Refining a nanobody against a molybdopterin synthase sulfur carrier subunit

The target was the sulfur carrier subunit of molybdopterin synthase from Fervidicoccus, or possibly one domain of it. The site comprised a helix bearing charged and aromatic side chains, a neighbouring acidic strand and nearby loops. The binder was a nanobody of 118 residues.

Target sequence: MGADALKIRIRAFGLVKDLTGWDEKEEEVEDDLSVGELMRRIEFYYMRGARSEGLIVLVNGKRAPENQALKEGDEVAIIPPPSGG

Starting nanobody: QVQLVESGGGLVRPGGSLRLSCAASGSTFGINAMGWYRQAPGKQRELVARINDDGITFYADSVKGRFTISRDNAKNAVYLQMNSLKPEDTAVYYCNASLRDRPLYAYWGQGTQVTVSS

This is the structural model for those sequences.
Amino acid sequence: MGADALKIRIRAFGLVKDLTGWDEKEEEVEDDLSVGELMRRIEFYYMRGARSEGLIVLVNGKRAPENQALKEGDEVAIIPPPSGG
Amino acid sequence: QVQLVESGGGLVRPGGSLRLSCAASGSTFGINAMGWYRQAPGKQRELVARINDDGITFYADSVKGRFTISRDNAKNAVYLQMNSLKPEDTAVYYCNASLRDRPLYAYWGQGTQVTVSS
Repeated sequence: MGADALKIRIRAFGLVKDLTGWDEKEEEVEDDLSVGELMRRIEFYYMRGARSEGLIVLVNGKRAPENQALKEGDEVAIIPPPSGG
Repeated sequence: QVQLVESGGGLVRPGGSLRLSCAASGSTFGINAMGWYRQAPGKQRELVARINDDGITFYADSVKGRFTISRDNAKNAVYLQMNSLKPEDTAVYYCNASLRDRPLYAYWGQGTQVTVSS
């Protein structure tokens, strides 16, 4: 039994939604996956290699450091930075 | 389930070369991306190189120009050619892979030791 998979929900906003082609997606990840590594995988697989620099990442509504580990049921919001002037 | 087995590690002198291999077995239909990570003692595991099923690659800055990732889709295998090895390349090297139906979930191998020293 592969008991170490986590289910998370990812929400994409603005330009991120345009790049991924979805606004919300449930995904499975392995245990102890960091936010930073999750974002690198999302960039590689869903965003055609666009970098995550400048994106705002919230986990359950709060800004999350790159090294924060994801947990079962986490909601991850990926928000483009505000446009400059 | 996917199992990954790395091989090809060893002891080499600075400037030497090694070729790592990683074979996937089990339920390998739909392998999406494969990659190599490494972890030196006391350090966090870091991405070295990644290749998708279309052959698009990524390399860490520290290995660009020295390491080459490649894959053999018929064998479900990924390779890392490591040239011009330096002592700072010393680490356990781990293979990983994802499947298309779980693209953000990684399966990991047990690792192979690479030691670069005089």

All structures and outcomes here were computed, not measured, so every statement about binding is a prediction. Numbering runs sequentially along each chain and follows no antibody scheme.

In the starting model, the nanobody's CDR3 lay along target E27 to E30 and reached the helix, while CDR1 and CDR2 met target Y45 and F44. Each variant was made from the best design so far, called the parent sequence.

Variant 1. Benchmarked against the parent sequence, the L104->I variant in CDR3 ranked lower for predicted binding. Leucine had nestled among target E27, R41, I42 and Y46, with a backbone hydrogen bond to R41. The isoleucine variant could not be placed reliably on the target. Branching next to the backbone may have suited this crowded spot poorly.

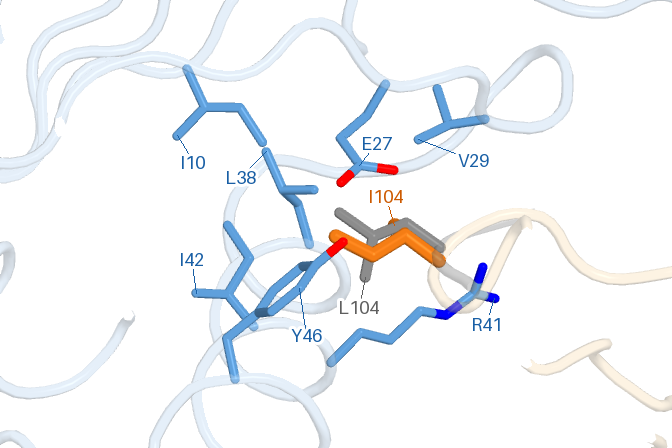
L104->I among target E27, R41, I42 and Y46, with the old side chain gray, the new one orange and target residues blue. Only one of the repeated predictions is pictured each time, with dashes for its possible hydrogen bonds; a bond that most other predictions lack is treated as absent in the text.

Variant 2. The CDR3 swap Y105->F was predicted to be roughly neutral for binding. Tyrosine had rested against target A5, E28, V29 and E30 and formed a backbone-to-backbone hydrogen bond with E28. Phenylalanine covered the same residues and reached target D4, but lacked that bond. The hydroxyl appeared dispensable, and the parent sequence was kept.

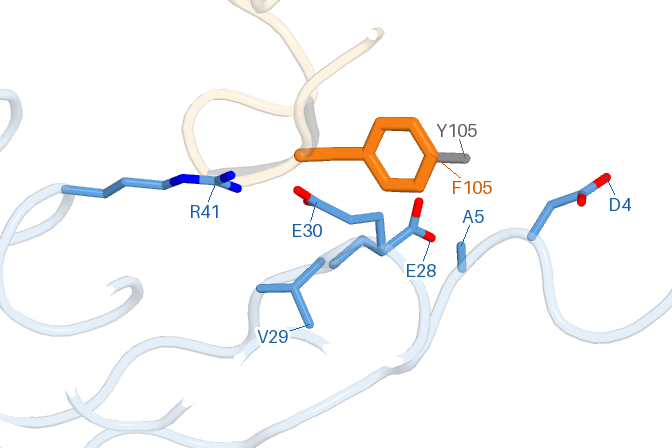
Y105->F beside target D4, A5, E28, V29 and E30.

Variant 3. Combining R50->V and N52->G in CDR2 with A106->G in CDR3 had a large gain as its predicted consequence for complex formation. Valine gave up arginine's salt bridge to target E37 but stayed against target F44, which G52 now only grazed. G106 retained the backbone hydrogen bond to target E30.

The framework contacts also shifted. Binder Y37 left target E37 to hydrogen-bond with target R41, binder R45 took over the salt bridge to E37, and binder Q44 met target N67. Smaller side chains may have let the nanobody settle more closely, although no single swap could be credited. All three were carried forward in the new parent sequence.

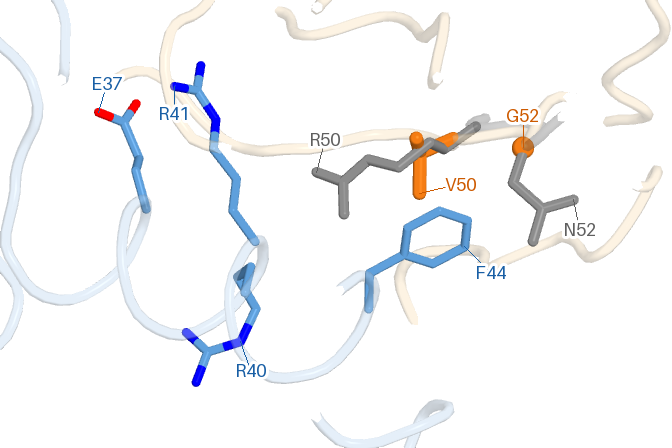
R50->V and N52->G near target E37, R40, R41 and F44.

Variant 4. With V50->Y, R102->S and L104->Y together, the model estimated that binding was greatly diminished. Y50 remained against target F44, but serine lost the salt bridge that R102 had made from CDR3 to target E28. Y104 reached target L38 and I42 and hydrogen-bonded to target Y46. Elsewhere, binder D54 gained a salt bridge to target R48, while binder Y37 lost its bond to target R41. The lost charge pair or the bulk at 104 could have been responsible, but the effects were not separable.

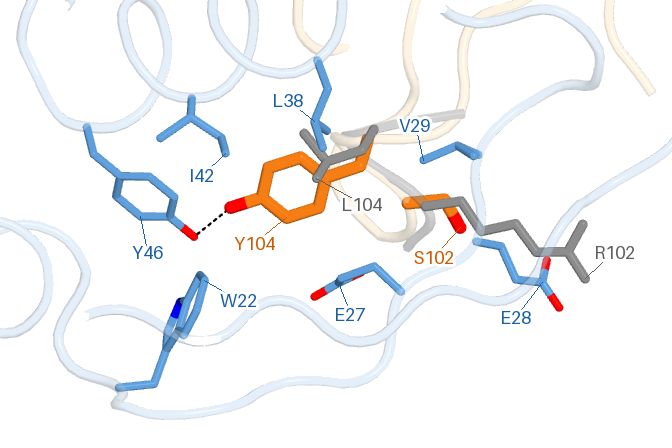
L104->Y and R102->S near target E27, E28, L38, I42 and Y46.

Variant 5. The G106->S variant fell far below the parent sequence in predicted binding. Serine kept the backbone bond to target E30 and added a hydrogen bond to target R41. However, binder Y37 lost its own bond to R41, and binder R45 lost its salt bridge to target E37. Even a small side chain here seemed to disturb the framework contacts, outweighing the new bond.

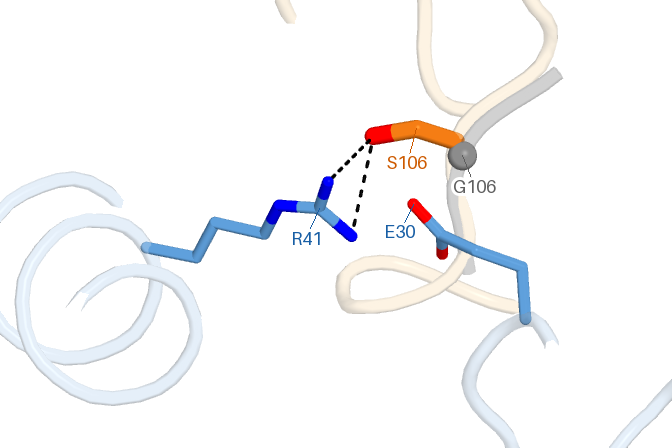
G106->S beside target E30 and R41.

Variant 6. P103->L in CDR3 was predicted to be strongly detrimental to binding. Proline had sat against target Y45, and leucine touched both Y45 and Y46. The wider contact did not explain the result. Proline restricts the backbone, so its removal may have loosened the loop that presented R102, L104 and Y105.

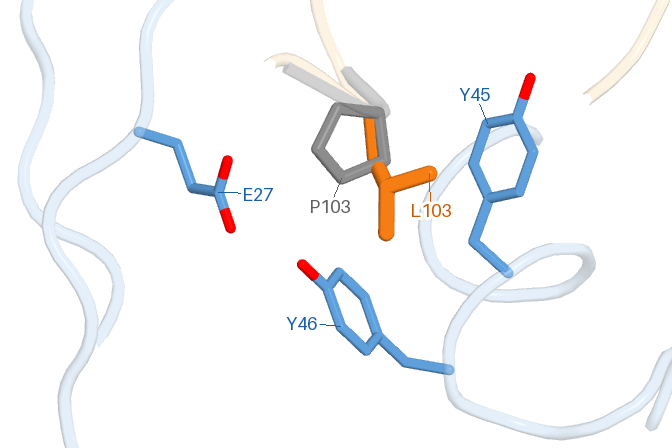
P103->L near target E27, Y45 and Y46.

Variant 7. For P103->A, the predicted consequence was a loss of binding. Alanine preserved the contact with target Y45, and binder A33 gained one with target F44. Since both a small and a large replacement fared worse, proline's rigidity probably mattered, with leucine's bulk perhaps adding a further penalty.

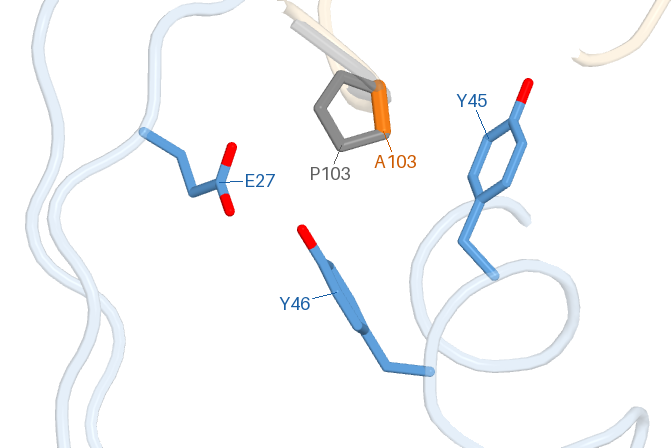
P103->A near target E27, Y45 and Y46.

Variant 8. The model estimated that I56->L and F58->R in CDR2, together with L104->I, sharply reduced binding. L56 made fuller contact with target F44 than isoleucine had. R58 stayed against F44 and added a salt bridge to target E43, while I104 kept leucine's contacts and added target V29. Against these gains, the bridge from binder R45 to target E37 disappeared. Isoleucine at 104 had already fared poorly alone, so the CDR2 swaps could not be judged individually.

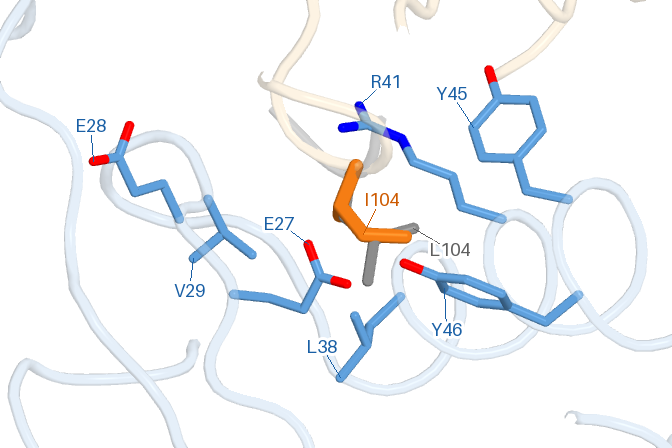
L104->I among target E27, V29, R41 and Y46.

Variant 9. Compared with the parent sequence, the F58->Y variant ranked about equally for predicted binding. Either ring lay against target F44, and the added hydroxyl found no hydrogen-bonding partner on the target. Phenylalanine was retained.

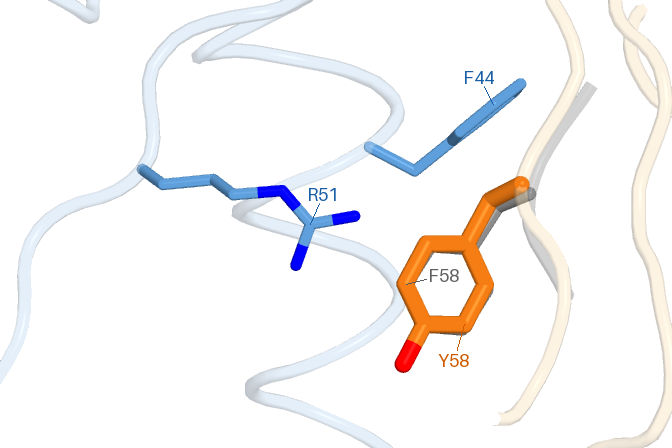
F58->Y beside target F44 and R51.

Variant 10. Y105->F, now made in the parent sequence from variant 3, was expected to be about neutral for binding. Phenylalanine reproduced tyrosine's contacts with target A5, E28, V29 and E30, this time including the backbone bond to E28. The ring again seemed to matter more than its hydroxyl, and tyrosine stayed.

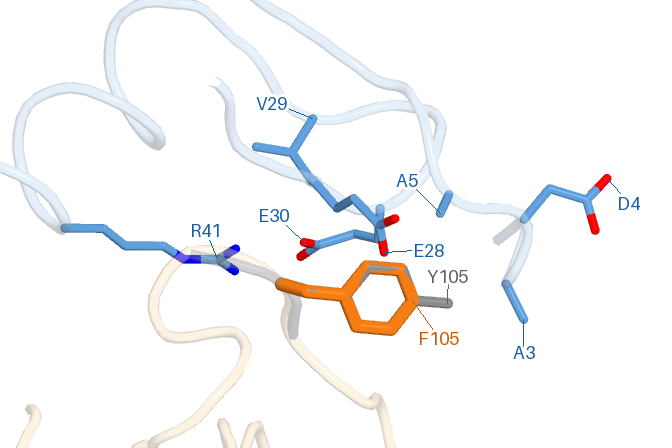
Y105->F beside target A5, E28, V29 and E30.

Variant 11. For Y105->M, the modelled effect on complex formation was a large loss. Methionine touched the same target residues as tyrosine and kept the backbone bond. Farther away, binder Q44 parted from target N67 and binder R45 from target E37. A flexible hydrophobic chain apparently could not steady the complex as a flat, rigid ring did.

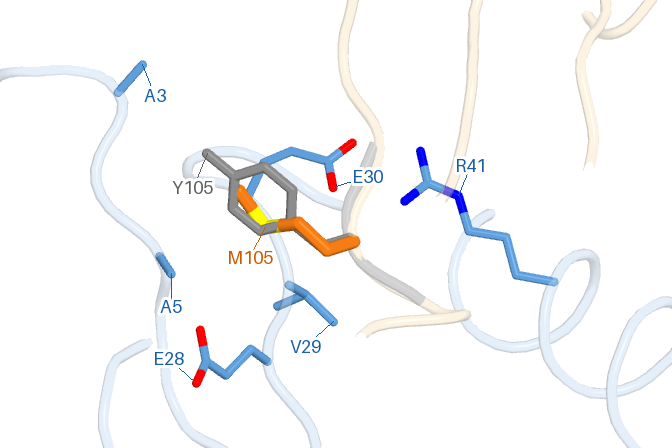
Y105->M beside target A5, E28, V29 and E30.

Variant 12. The model estimated that G52->D weakened binding. Glycine had only brushed target F44, whereas aspartate pressed against it. Placing a carboxylate on a hydrophobic ring probably cost favorable interactions with water without supplying a charged partner in return.

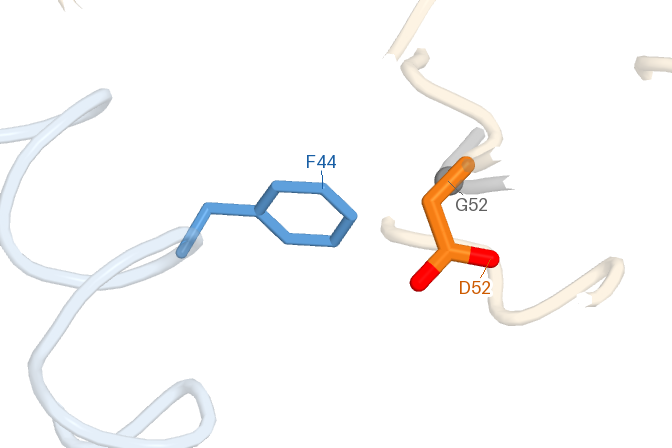
G52->D beside target F44.

Variant 13. The variant carrying V50->L, Y105->S and G106->V ranked far lower than the parent sequence for predicted binding. No dependable complex emerged, so new contacts could not be assigned. The swaps removed the ring lying along the target strand and added bulk at 106, where serine had already been costly. Either might have sufficed, and the effect of leucine near target F44 remained unknown.

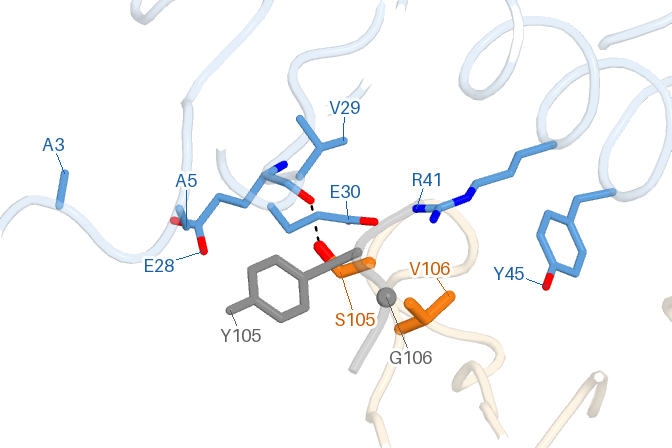
Y105->S and G106->V near target A5, E28, V29, E30 and R41.

Variant 14. R102->H was predicted to be highly detrimental to binding. Arginine had lain along target E28 and formed a salt bridge with it, but histidine, shorter and mostly uncharged, scarcely reached it. Binder Y37 also lost its bond to target R41, and a new contact between binder Y107 and target M1 did not compensate. Along with variant 4, this suggested a need for a long, positive side chain.

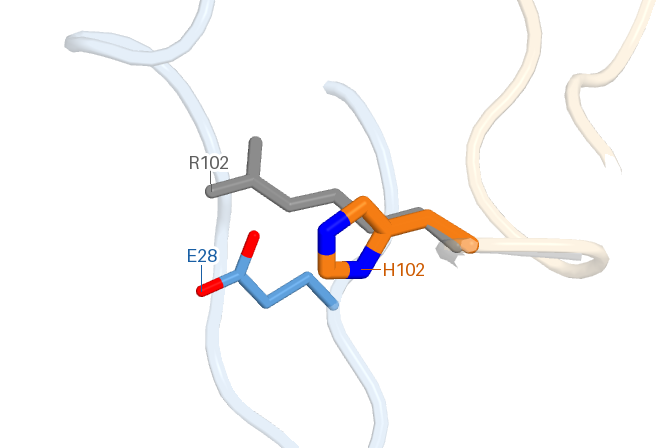
R102->H beside target E28.

Variant 15. The predicted consequence of Y105->G was a large loss of binding. The model found no convincing placement for the nanobody. Glycine removed the ring that had covered target A5 and E28 to E30, and it probably also loosened the backbone that had paired with E28.

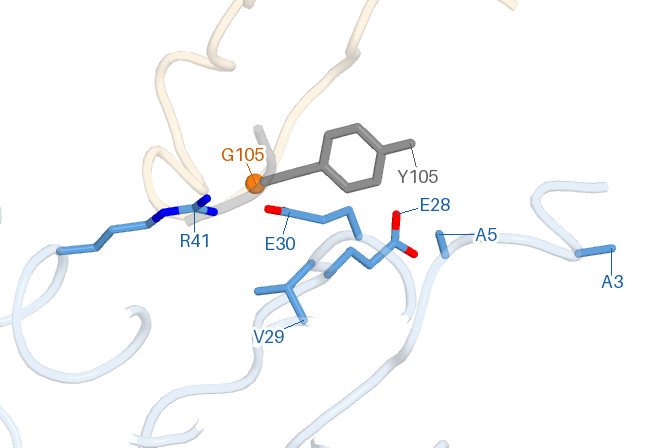
Y105->G near target A5, E28, V29 and E30.

Variant 16. The model estimated that Y105->K greatly diminished binding. Although lysine might seem suited to target E28 and E30, the position of the nanobody became uncertain. As with methionine, a flexible chain was apparently no substitute for an aromatic surface, even when it offered a complementary charge.

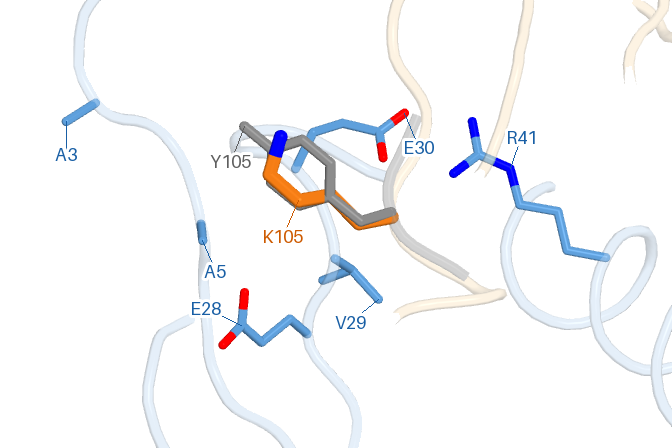
Y105->K near target A5, E28, V29 and E30.

Variant 17. Benchmarked against the parent sequence, the V50->Y variant ranked higher for predicted binding. Both residues contacted target F44, so the gain came without a new partner. Tyrosine plausibly covered that ring more fully than valine. The result also suggested that the loss in variant 4 had arisen from its CDR3 swaps. Y50 was carried forward in the new parent sequence.

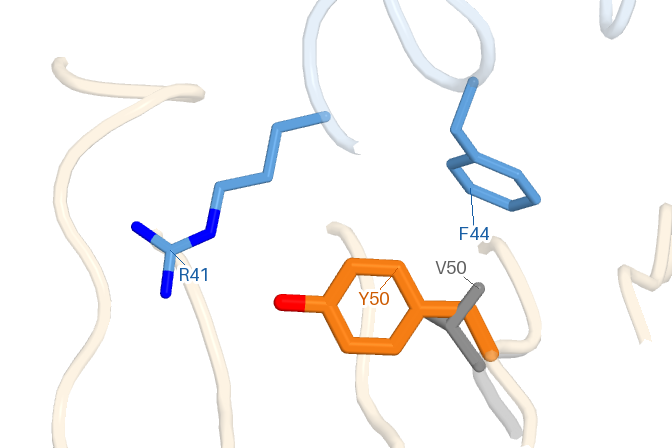
V50->Y beside target R41 and F44.

Variant 18. Together, the CDR3 swaps N96->L, Y105->F and Y107->F were predicted to be detrimental to binding. L96, like asparagine, lay at the fringe of target E30 and R41. F105 kept tyrosine's contacts, and neither residue at 107 engaged the target consistently. Binder Y37 lost its bond to target R41. Because Y105->F had twice been neutral, suspicion fell on the other swaps, perhaps on placing leucine near charged residues, but neither was tested alone.

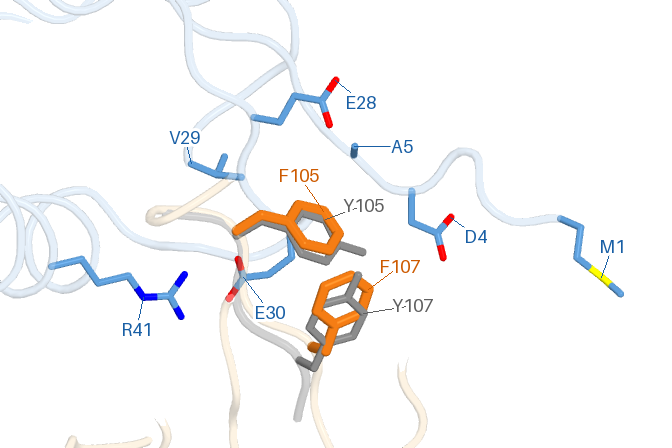
Y105->F and Y107->F near target M1, A5, E28, V29 and E30.

Variant 19. For A33->Q in CDR1, the predicted consequence for complex formation was a gain. Glutamine, like alanine, contacted target F44. In addition, binder Y50 now lay against target R41 and hydrogen-bonded to it. The longer side chain may have helped orient that tyrosine toward the arginine. This swap was kept.

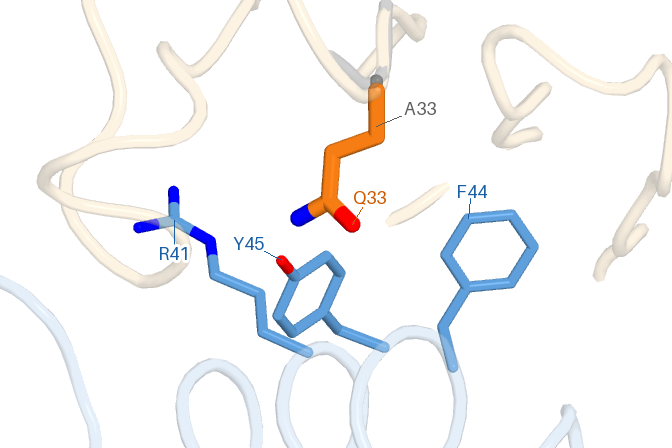
A33->Q near target R41, F44 and Y45.

Variant 19 was the best design overall. It differed from the start by A33->Q, R50->Y, N52->G and A106->G, ranked far higher for predicted binding and had a confidently modelled interface.

Final nanobody: QVQLVESGGGLVRPGGSLRLSCAASGSTFGINQMGWYRQAPGKQRELVAYIGDDGITFYADSVKGRFTISRDNAKNAVYLQMNSLKPEDTAVYYCNASLRDRPLYGYWGQGTQVTVSS

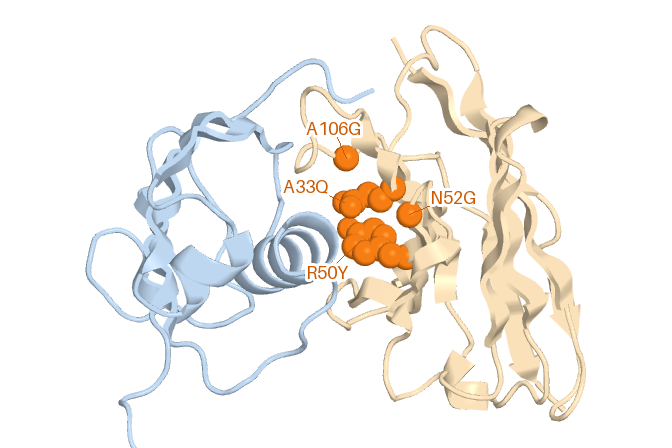
The whole final complex, with the target pale blue, the binder pale orange and side chains that differ from the start shown as orange spheres.

For this target, the predictions favored a CDR3 fitted closely between strand and helix. That meant arginine at 102 to pair with target E28, proline at 103 against target Y45, and leucine at 104 among target E27, R41, I42 and Y46. Position 105 needed an aromatic ring, either tyrosine or phenylalanine, along the strand, and glycine was preferred at 106 beside target E30.

Around target F44, the predictions favored glutamine at binder position 33, tyrosine at 50, glycine at 52 and an aromatic ring at 58, where phenylalanine and tyrosine served equally. The framework also contributed, with binder Y37 bonded to target R41, binder R45 to target E37 and binder W108 to target E30. Losing the Y37 or R45 interaction repeatedly accompanied weaker predicted binding.

The predictions argued against removing the charge at 102 or the proline at 103, and against isoleucine at 104, a nonaromatic residue at 105, added bulk at 106 or aspartate at 52. An extra local contact was a poor guide to improvement when it came at the expense of interactions elsewhere.